# Mutating a helical minibinder against a YlbF family regulator

The site on this YlbF family regulator from a Lachnospiraceae bacterium poses a problem of mixed chemistry. Its helices present nonpolar side chains close to acidic, basic and amide groups, so a binder has to cover the former without stranding the latter away from water.

Target sequence: MEQTLDRAVEVLIEQLLLTTEYTTYLKMKEKIEDDEECLNKIRRFRQLSDELQNLTDEQRIREAARIEAECDALCDDPRVLDFMQSEIDFVRLYQGIIGRIITEIDIED

Starting binder, 73 residues: LRRILKEENEMSEKMEELIDEFMEKLEEKGKANPSIEYLVRQRAYDYIEAIENGDLSPEEAEKQFKKVLELLQ

Predicted starting complex, target first:
């Protein structure tokens, strides 16, 4: 019983590791892992995303436009764009699987 | 346990719907681009994590995410 479920989980993991989304993510991550200039741009993008959440009501319009413009400029770098796309694609795949499990295993409340 | 998982999953689905609607409106205006999609998706994922950690209620997270989307339109 427990071994059968463990086996099914192992197969799921093996299939996840073989997806185009995961293998593309790994490929992009390897391309940039020693590229400090690209890594700094990705860190800056994430910092700007966090800053957007913390804007005061008074400054939101002007600062949101600045943040948007900076993020757009960072994504002009194809190394940044390709990595972020691959990361988003994999996260969406993973979350979709978890959501399907939750939706299809109906436990009455 | 099961109520918490359902609430988190329902909010994740809701935020995907909000993102899709947001990006469709931007495309109609000729303002859609990959950077803004990545920005709003990062915000959505952070709100889902906050719900999971108990830092925000699903209702408050949805309210805040909608304000972020309005700000970027």
């Amino acid at each position: 019983m427990e071994q059968t479920l463990d086996r099914a989980v192992e197969v799921l993991i093996e299939q996840l590791l073989l997806t185009t989304e995961y293998t593309t993510y790994l490929k992009m991550k390897e391309k940039i892992e020693d590229d400090e200039e690209c890594l700094n741009k990705i860190r800056r993008f994430r910092q700007l995303s966090d800053e957007l959440q913390n804007l005061t009501d008074e400054q939101r319009i002007r600062e949101a436009a600045r943040i948007e413009a900076e993020c757009d400029a960072l994504c002009d770098d194809p190394r940044v764009l390709d990595f972020m796309q691959s990361e988003i694609d994999f996260v969406r795949l993973y979350q979709g699987i978890i959501g399907r499990i939750i939706t299809e295993i109906d436990i009455e409340d | 346990l099961r109520r918490i998982l359902k609430e988190e999953n329902e909010m994740s689905e809701k935020m995907e719907e909000l993102i899709d609607e947001f990006m469709e409106k931007l495309e109609e205006k000729g303002k859609a681009n990959p950077s803004i999609e990545y920005l709003v998706r990062q915000r959505a994922y952070d709100y889902i994590e906050a719900i999971e950690n108990g830092d925000l209620s699903p209702e408050e997270a949805e309210k805040q995410f909608k304000k972020v989307l309005e700000l970027l339109q």

All structures and binding effects here are calculated, and only experiments could confirm them.

The binder has three helices. The second lies across the middle of the site, near target F45 and I88, while the first reaches target I102 and the third meets target L52. Each variant is made from, and compared with, the current lead, initially the starting binder.

## E16->I

E16->I is predicted to be severely damaging. Binder E16, in helix 1, forms a salt bridge with target R92, which isoleucine cannot do. The variant has no reliably modelled binding position, so it is unclear whether the missing charge is responsible.

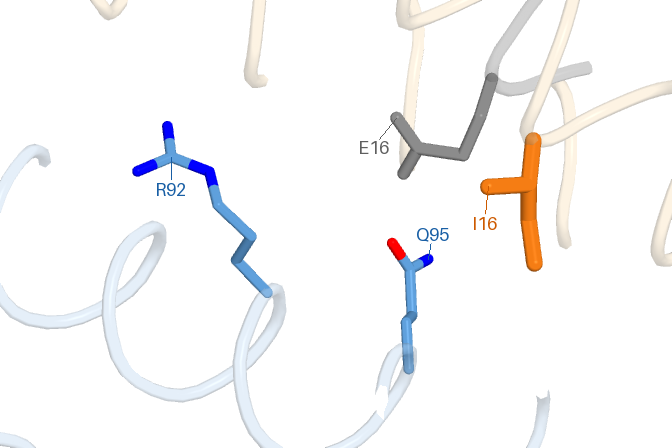
E16->I near target R92 and Q95, with the old side chain gray, the new one orange and target residues blue. Here and below, any dashes link polar atoms that lie close in one sampled model; a bond that most other predictions lack is treated as absent in the text.

## K6->W

With K6->W, predicted binding is much weaker. Binder K6, in helix 1, only grazes target I102 and I107, and the tryptophan variant cannot be placed with confidence. The bulky ring may fit poorly here, but such slight original contacts explain little.

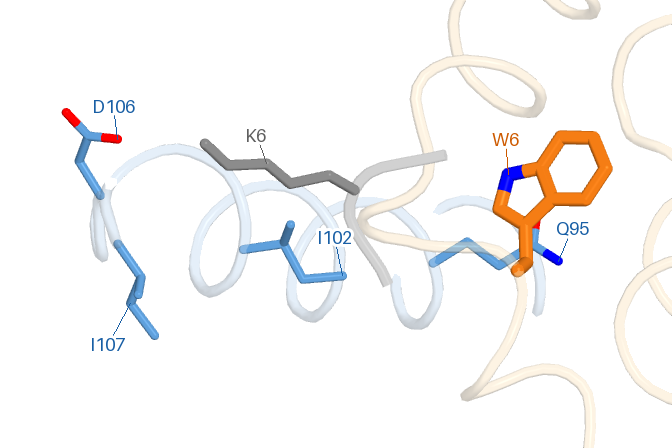
K6->W overlaid on the earlier pose, near target I102 and I107.

## R41->Q and Q42->S

The pair R41->Q and Q42->S comes out behind in the prediction. In binder helix 2, R41 lies against target I88 and R92, despite sharing the latter's charge, and Q42 touches target F45. No dependable complex emerges. Shorter side chains may cost more in packing than charge relief returns, though their separate effects are unknown.

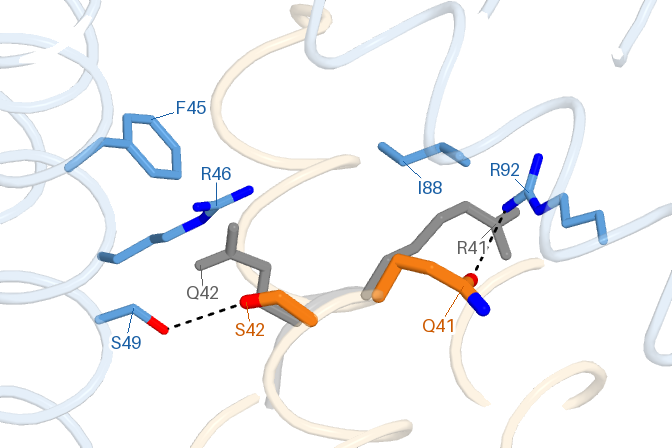
R41->Q and Q42->S beside target F45, I88 and R92.

## Y38->A

Y38->A brings a large predicted loss. Binder Y38, in helix 2, contacts target F45, C75, L81, M84, Q85 and I88, and hydrogen-bonds to Q85. With alanine the binding position becomes uncertain, probably because a methyl group covers too little of this largely nonpolar patch.

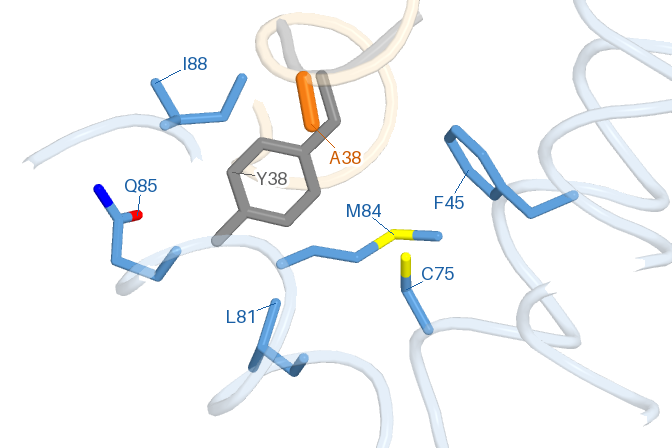
Y38->A overlaid on the earlier pose, among target F45, M84, Q85 and I88.

## R3->L and L39->T

Together, R3->L and L39->T are predicted to bind far more weakly. Binder R3, in helix 1, has no persistent target contact, whereas L39, in helix 2, rests against target F45, S49 and C71. No credible arrangement is found. The smaller, more polar threonine is the likelier cause, but it is not tested alone.

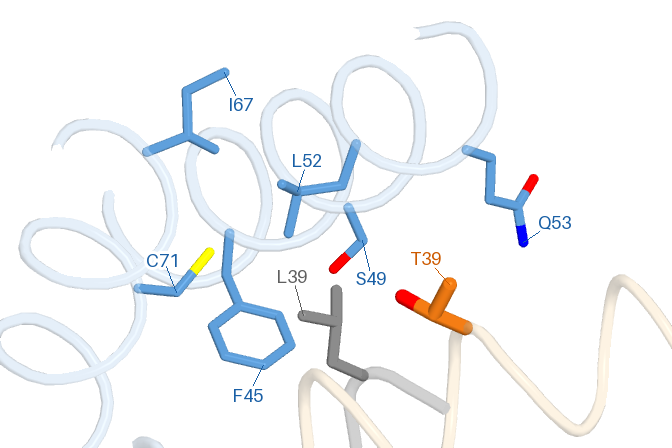
L39->T beside target F45, S49 and C71.

## R2->H and Y38->P

R2->H with Y38->P falls far behind in the prediction. Binder R2 touches target I107 and E108 and hydrogen-bonds to the E108 backbone, a reach that histidine may lack. Proline removes the ring at binder position 38 and could distort helix 2. The modelled complex is too uncertain to show which matters.

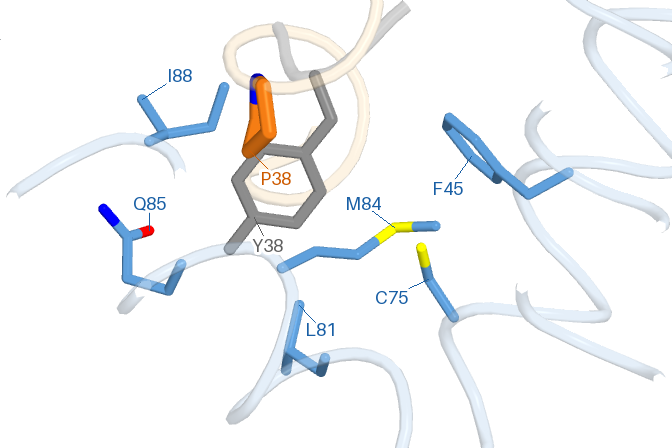
Y38->P overlaid on the earlier pose, near target F45, M84 and I88.

## R43->S and Y45->A

A large predicted loss follows R43->S and Y45->A. In binder helix 2, R43 forms a salt bridge with target D50, hydrogen-bonds to Q53 and touches S49, while Y45 covers target V91 and Q95. The variant finds no settled position, plausibly because both replacements are too short to maintain these interactions.

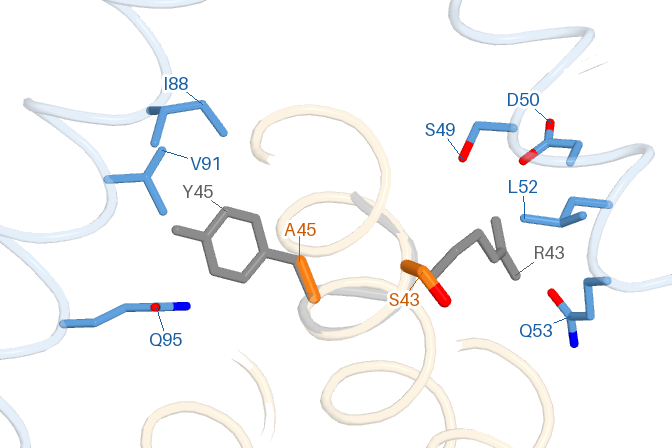
R43->S and Y45->A overlaid on the earlier pose, near target D50, Q53, V91 and Q95.

## R2->H and Y45->I

Predicted binding is weaker with R2->H and Y45->I. The mutations put at risk binder R2's hydrogen bond to the target E108 backbone and binder Y45's contacts with target V91 and Q95. Isoleucine is nonpolar but lacks a ring's flat face. Without a trustworthy structure, neither mutation can be singled out.

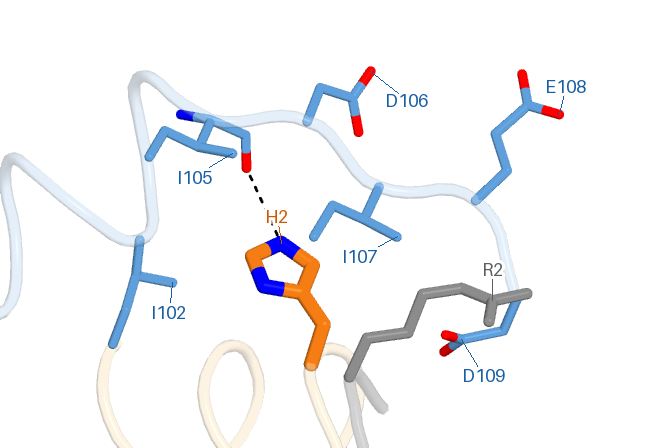
R2->H near target I107 and E108.

## Y38->Q and L71->Y

The combination of Y38->Q and L71->Y is predicted to be highly damaging. Glutamine offers a polar amide to the nonpolar patch around target F45, and tyrosine enlarges a helix 3 residue that lies against target R60. Either could be unfavorable, and the binder's placement is unresolved.

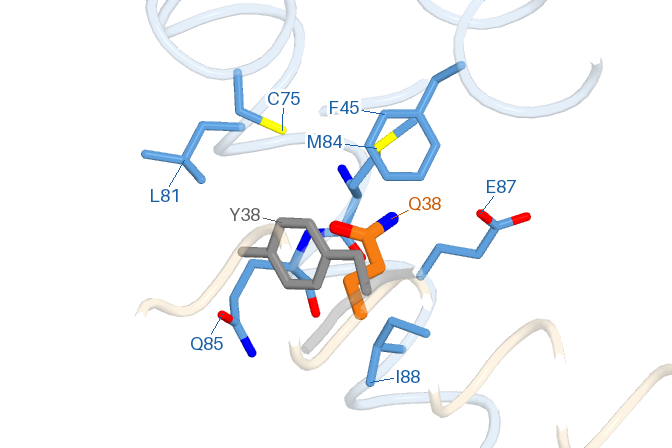
Y38->Q overlaid on the earlier pose, among target F45, M84, Q85 and I88.

## Y38->V

Y38->V is predicted to be advantageous and becomes the current lead. Valine keeps contact with target F45, M84 and I88, giving up C75, L81 and the hydrogen bond to Q85. Elsewhere, binder R3 gains contact with target D109, binder R2 loses its hydrogen bond to target E108, and binder S35 leaves target C71.

Set beside the alanine result, this suggests that the patch needs some nonpolar bulk but that a compact side chain fits better than a ring.

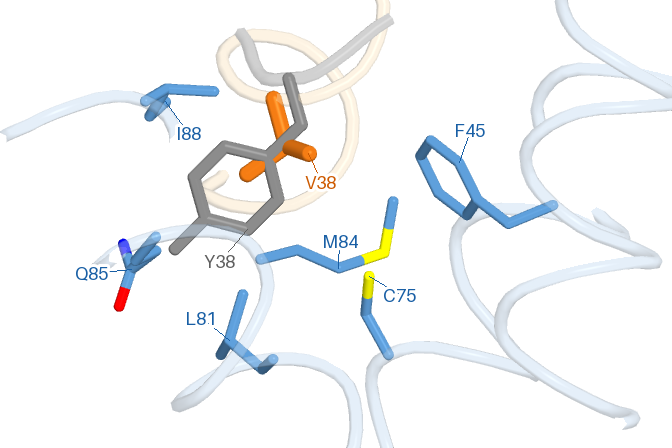
Y38->V against target F45, M84 and I88.

## L5->Y and R41->Q

L5->Y with R41->Q comes out far behind in the prediction. Binder L5, in helix 1, only brushes target I102, while R41 lies along target I88 and R92. No reliable complex is obtained. Both variants carrying R41->Q lose ground, which hints that arginine's long side chain is useful, though each has another mutation.

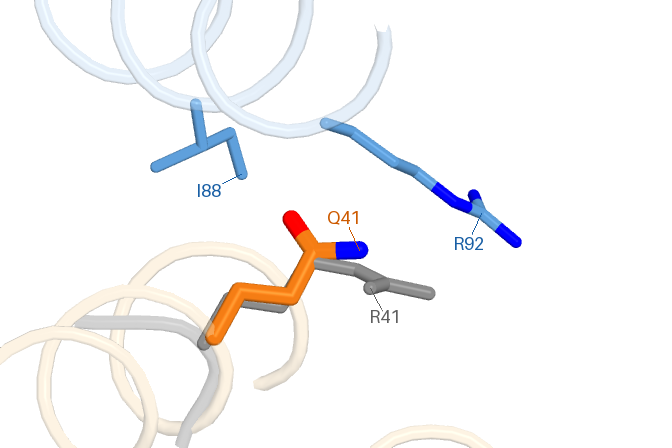
R41->Q overlaid on the earlier pose, beside target I88 and R92.

## N9->Y

N9->Y gives a predicted gain and is carried forward. In helix 1, the binder's asparagine touches target I102, whereas tyrosine lies over target G99. Glycine has no side chain, so it may leave a shallow space on the target helix that a flat ring can cover.

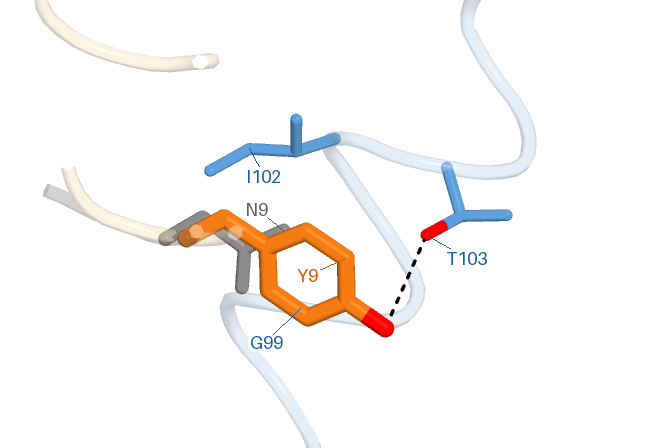
N9->Y near target G99, I102 and T103.

## I48->A

The I48->A variant is predicted to bind much more weakly. Binder I48, in helix 2, has no lasting target contact, yet the alanine variant cannot be positioned reliably. Interface contacts do not explain this; isoleucine may instead support the binder's own fold.

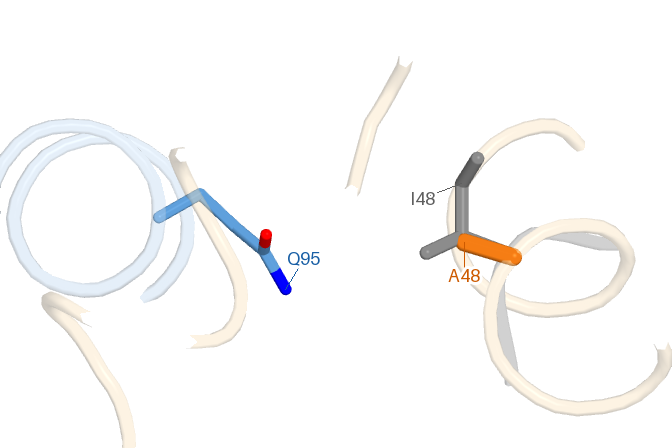
I48->A overlaid on the earlier pose, near target Q95.

## V38->I and L72->A

V38->I and L72->A together produce a large predicted loss. Binder I38 still meets target F45 and M84 but no longer I88. In helix 3, L72 contacts target L52, whereas alanine merely skims target E68. Binder I36, R43 and V68 also lose contact with target E68, S49 and L52, respectively. The binder appears to sit less snugly, and either mutation could be responsible.

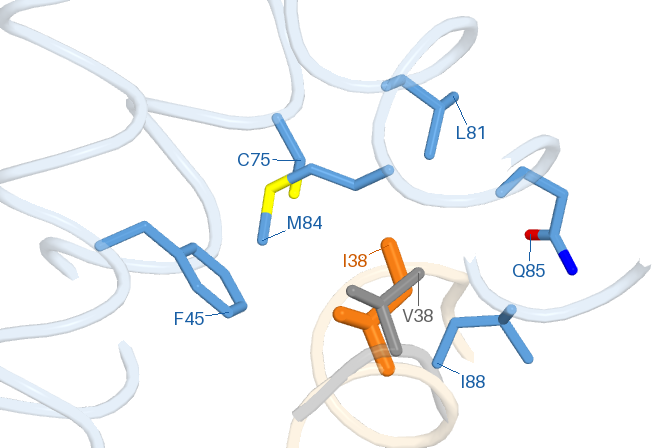
V38->I near target F45, M84 and I88.

## E16->F

E16->F is predicted to be tolerated, with essentially no change, and is not kept. The salt bridge to target R92 disappears, and phenylalanine finds no stable partner. Binder R41 loses contact with target R92, but binder Y45 gains a hydrogen bond to that residue's backbone and binder Y47 reaches target Q53.

The salt bridge thus looks dispensable in this lead. The earlier loss with isoleucine may reflect its branched shape or the different background.

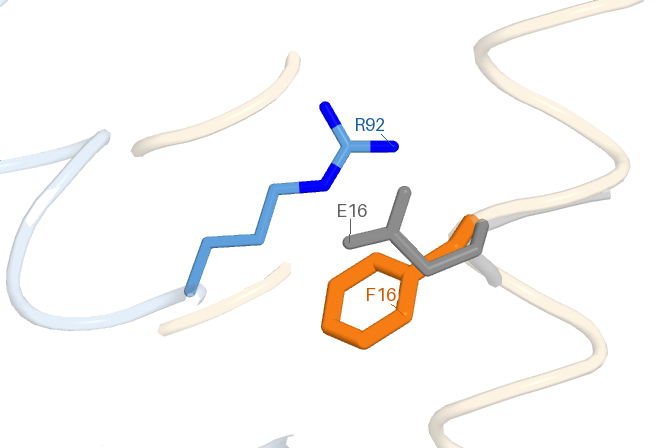
E16->F beside target R92.

## E16->N and Y45->F

Predicted binding is stronger with E16->N and Y45->F, and both enter the current lead. Binder N16 trades the salt bridge for a marginal contact with target R92. Binder Y45 by now touches target I88 and V91; phenylalanine retains both and adds R92 and Q95. Binder Y47 also gains contact with target Q53. Removing the hydroxyl may let the ring settle closer, although the credit cannot be divided between the mutations.

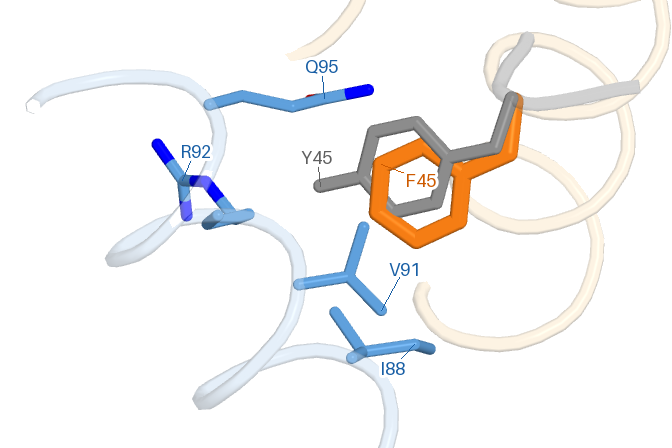
Y45->F against target I88, V91, R92 and Q95.

## P34->A

P34->A leaves predicted binding about the same and is not adopted. At the start of binder helix 2, both proline and alanine touch target L81. A small nonpolar side chain seems sufficient for this contact.

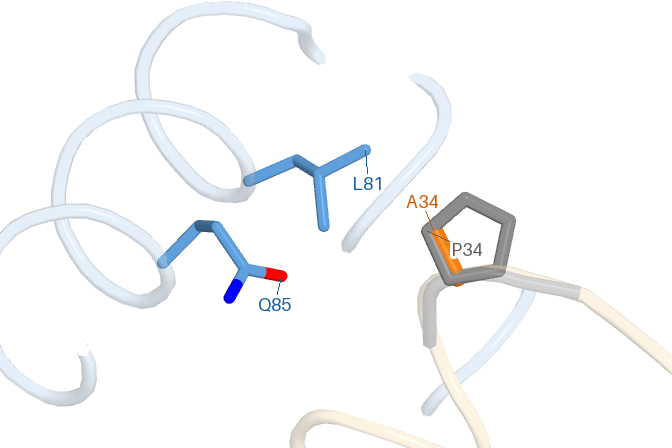
P34->A near target L81 and Q85.

## L1->S and L26->R

L1->S with L26->R comes out ahead in the prediction and becomes the current lead. Binder position 1 makes no consistent target contact before or after. In helix 1, L26 likewise has none, but arginine forms a salt bridge with target E68. Binder R43 meanwhile loses a hydrogen bond to the target S49 backbone. The new charge pair is the likely benefit, although it is not isolated.

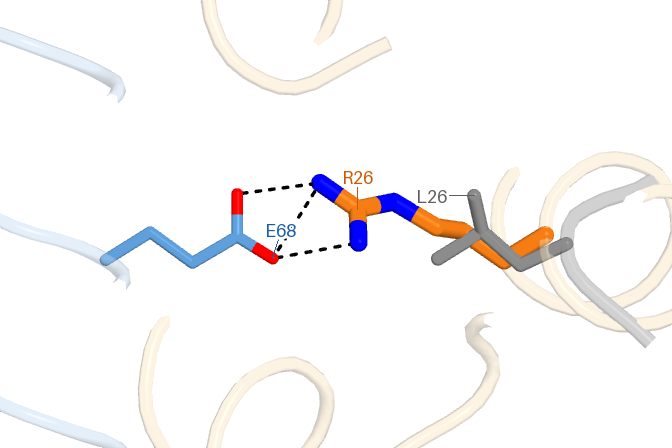
L26->R beside target E68.

## E52->K

The prediction is essentially unchanged by E52->K, which is not retained. Neither side chain at this position in binder helix 2 engages the target, so the charge reversal probably has little to act on.

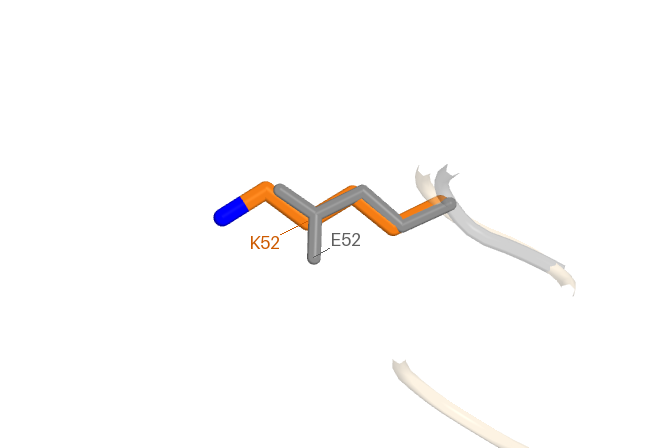
E52->K, with no target residue close enough to be drawn.

## The final design

The best design overall carries L1->S, N9->Y, E16->N, L26->R, Y38->V and Y45->F. It comes out far ahead of the starting binder in the prediction, with a confidently modelled interface.

Final sequence: SRRILKEEYEMSEKMNELIDEFMEKREEKGKANPSIEVLVRQRAFDYIEAIENGDLSPEEAEKQFKKVLELLQ

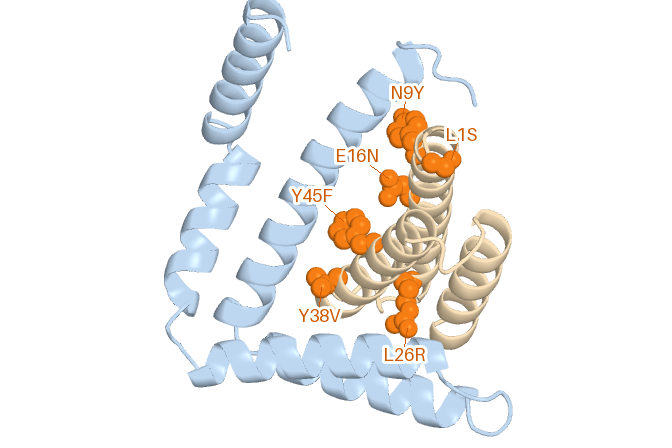
The final complex, with the target pale blue, the binder pale orange and side chains that differ from the start as orange spheres.

## What the target wants from a binder

The predictions favor a well-fitted nonpolar center on binder helix 2. Valine at position 38 meets target F45, M84 and I88, leucine at 39 covers target F45, S49, L52 and C71, and phenylalanine at 45 lies against target I88, V91 and R92. On the flanks, tyrosine at 9 covers target G99, and binder V68 and L72 share target L52. The choices at 9 and 38 have the firmest support, since each is tested alone.

Around this center, the favored design pairs arginines at binder positions 26 and 43 with target E68 and D50, and keeps R41 against target I88 despite the nearby positive charge. A salt bridge from position 16 appears unnecessary, and positions 34 and 52 accept the substitutions tried.

The predictions disfavor alanine at binder positions 38 and 48, tryptophan at 6 and, in the starting background, isoleucine at 16. Paired mutations also caution against shortening residues 39, 41, 42, 43, 45 or 72, and against proline, glutamine or isoleucine at 38.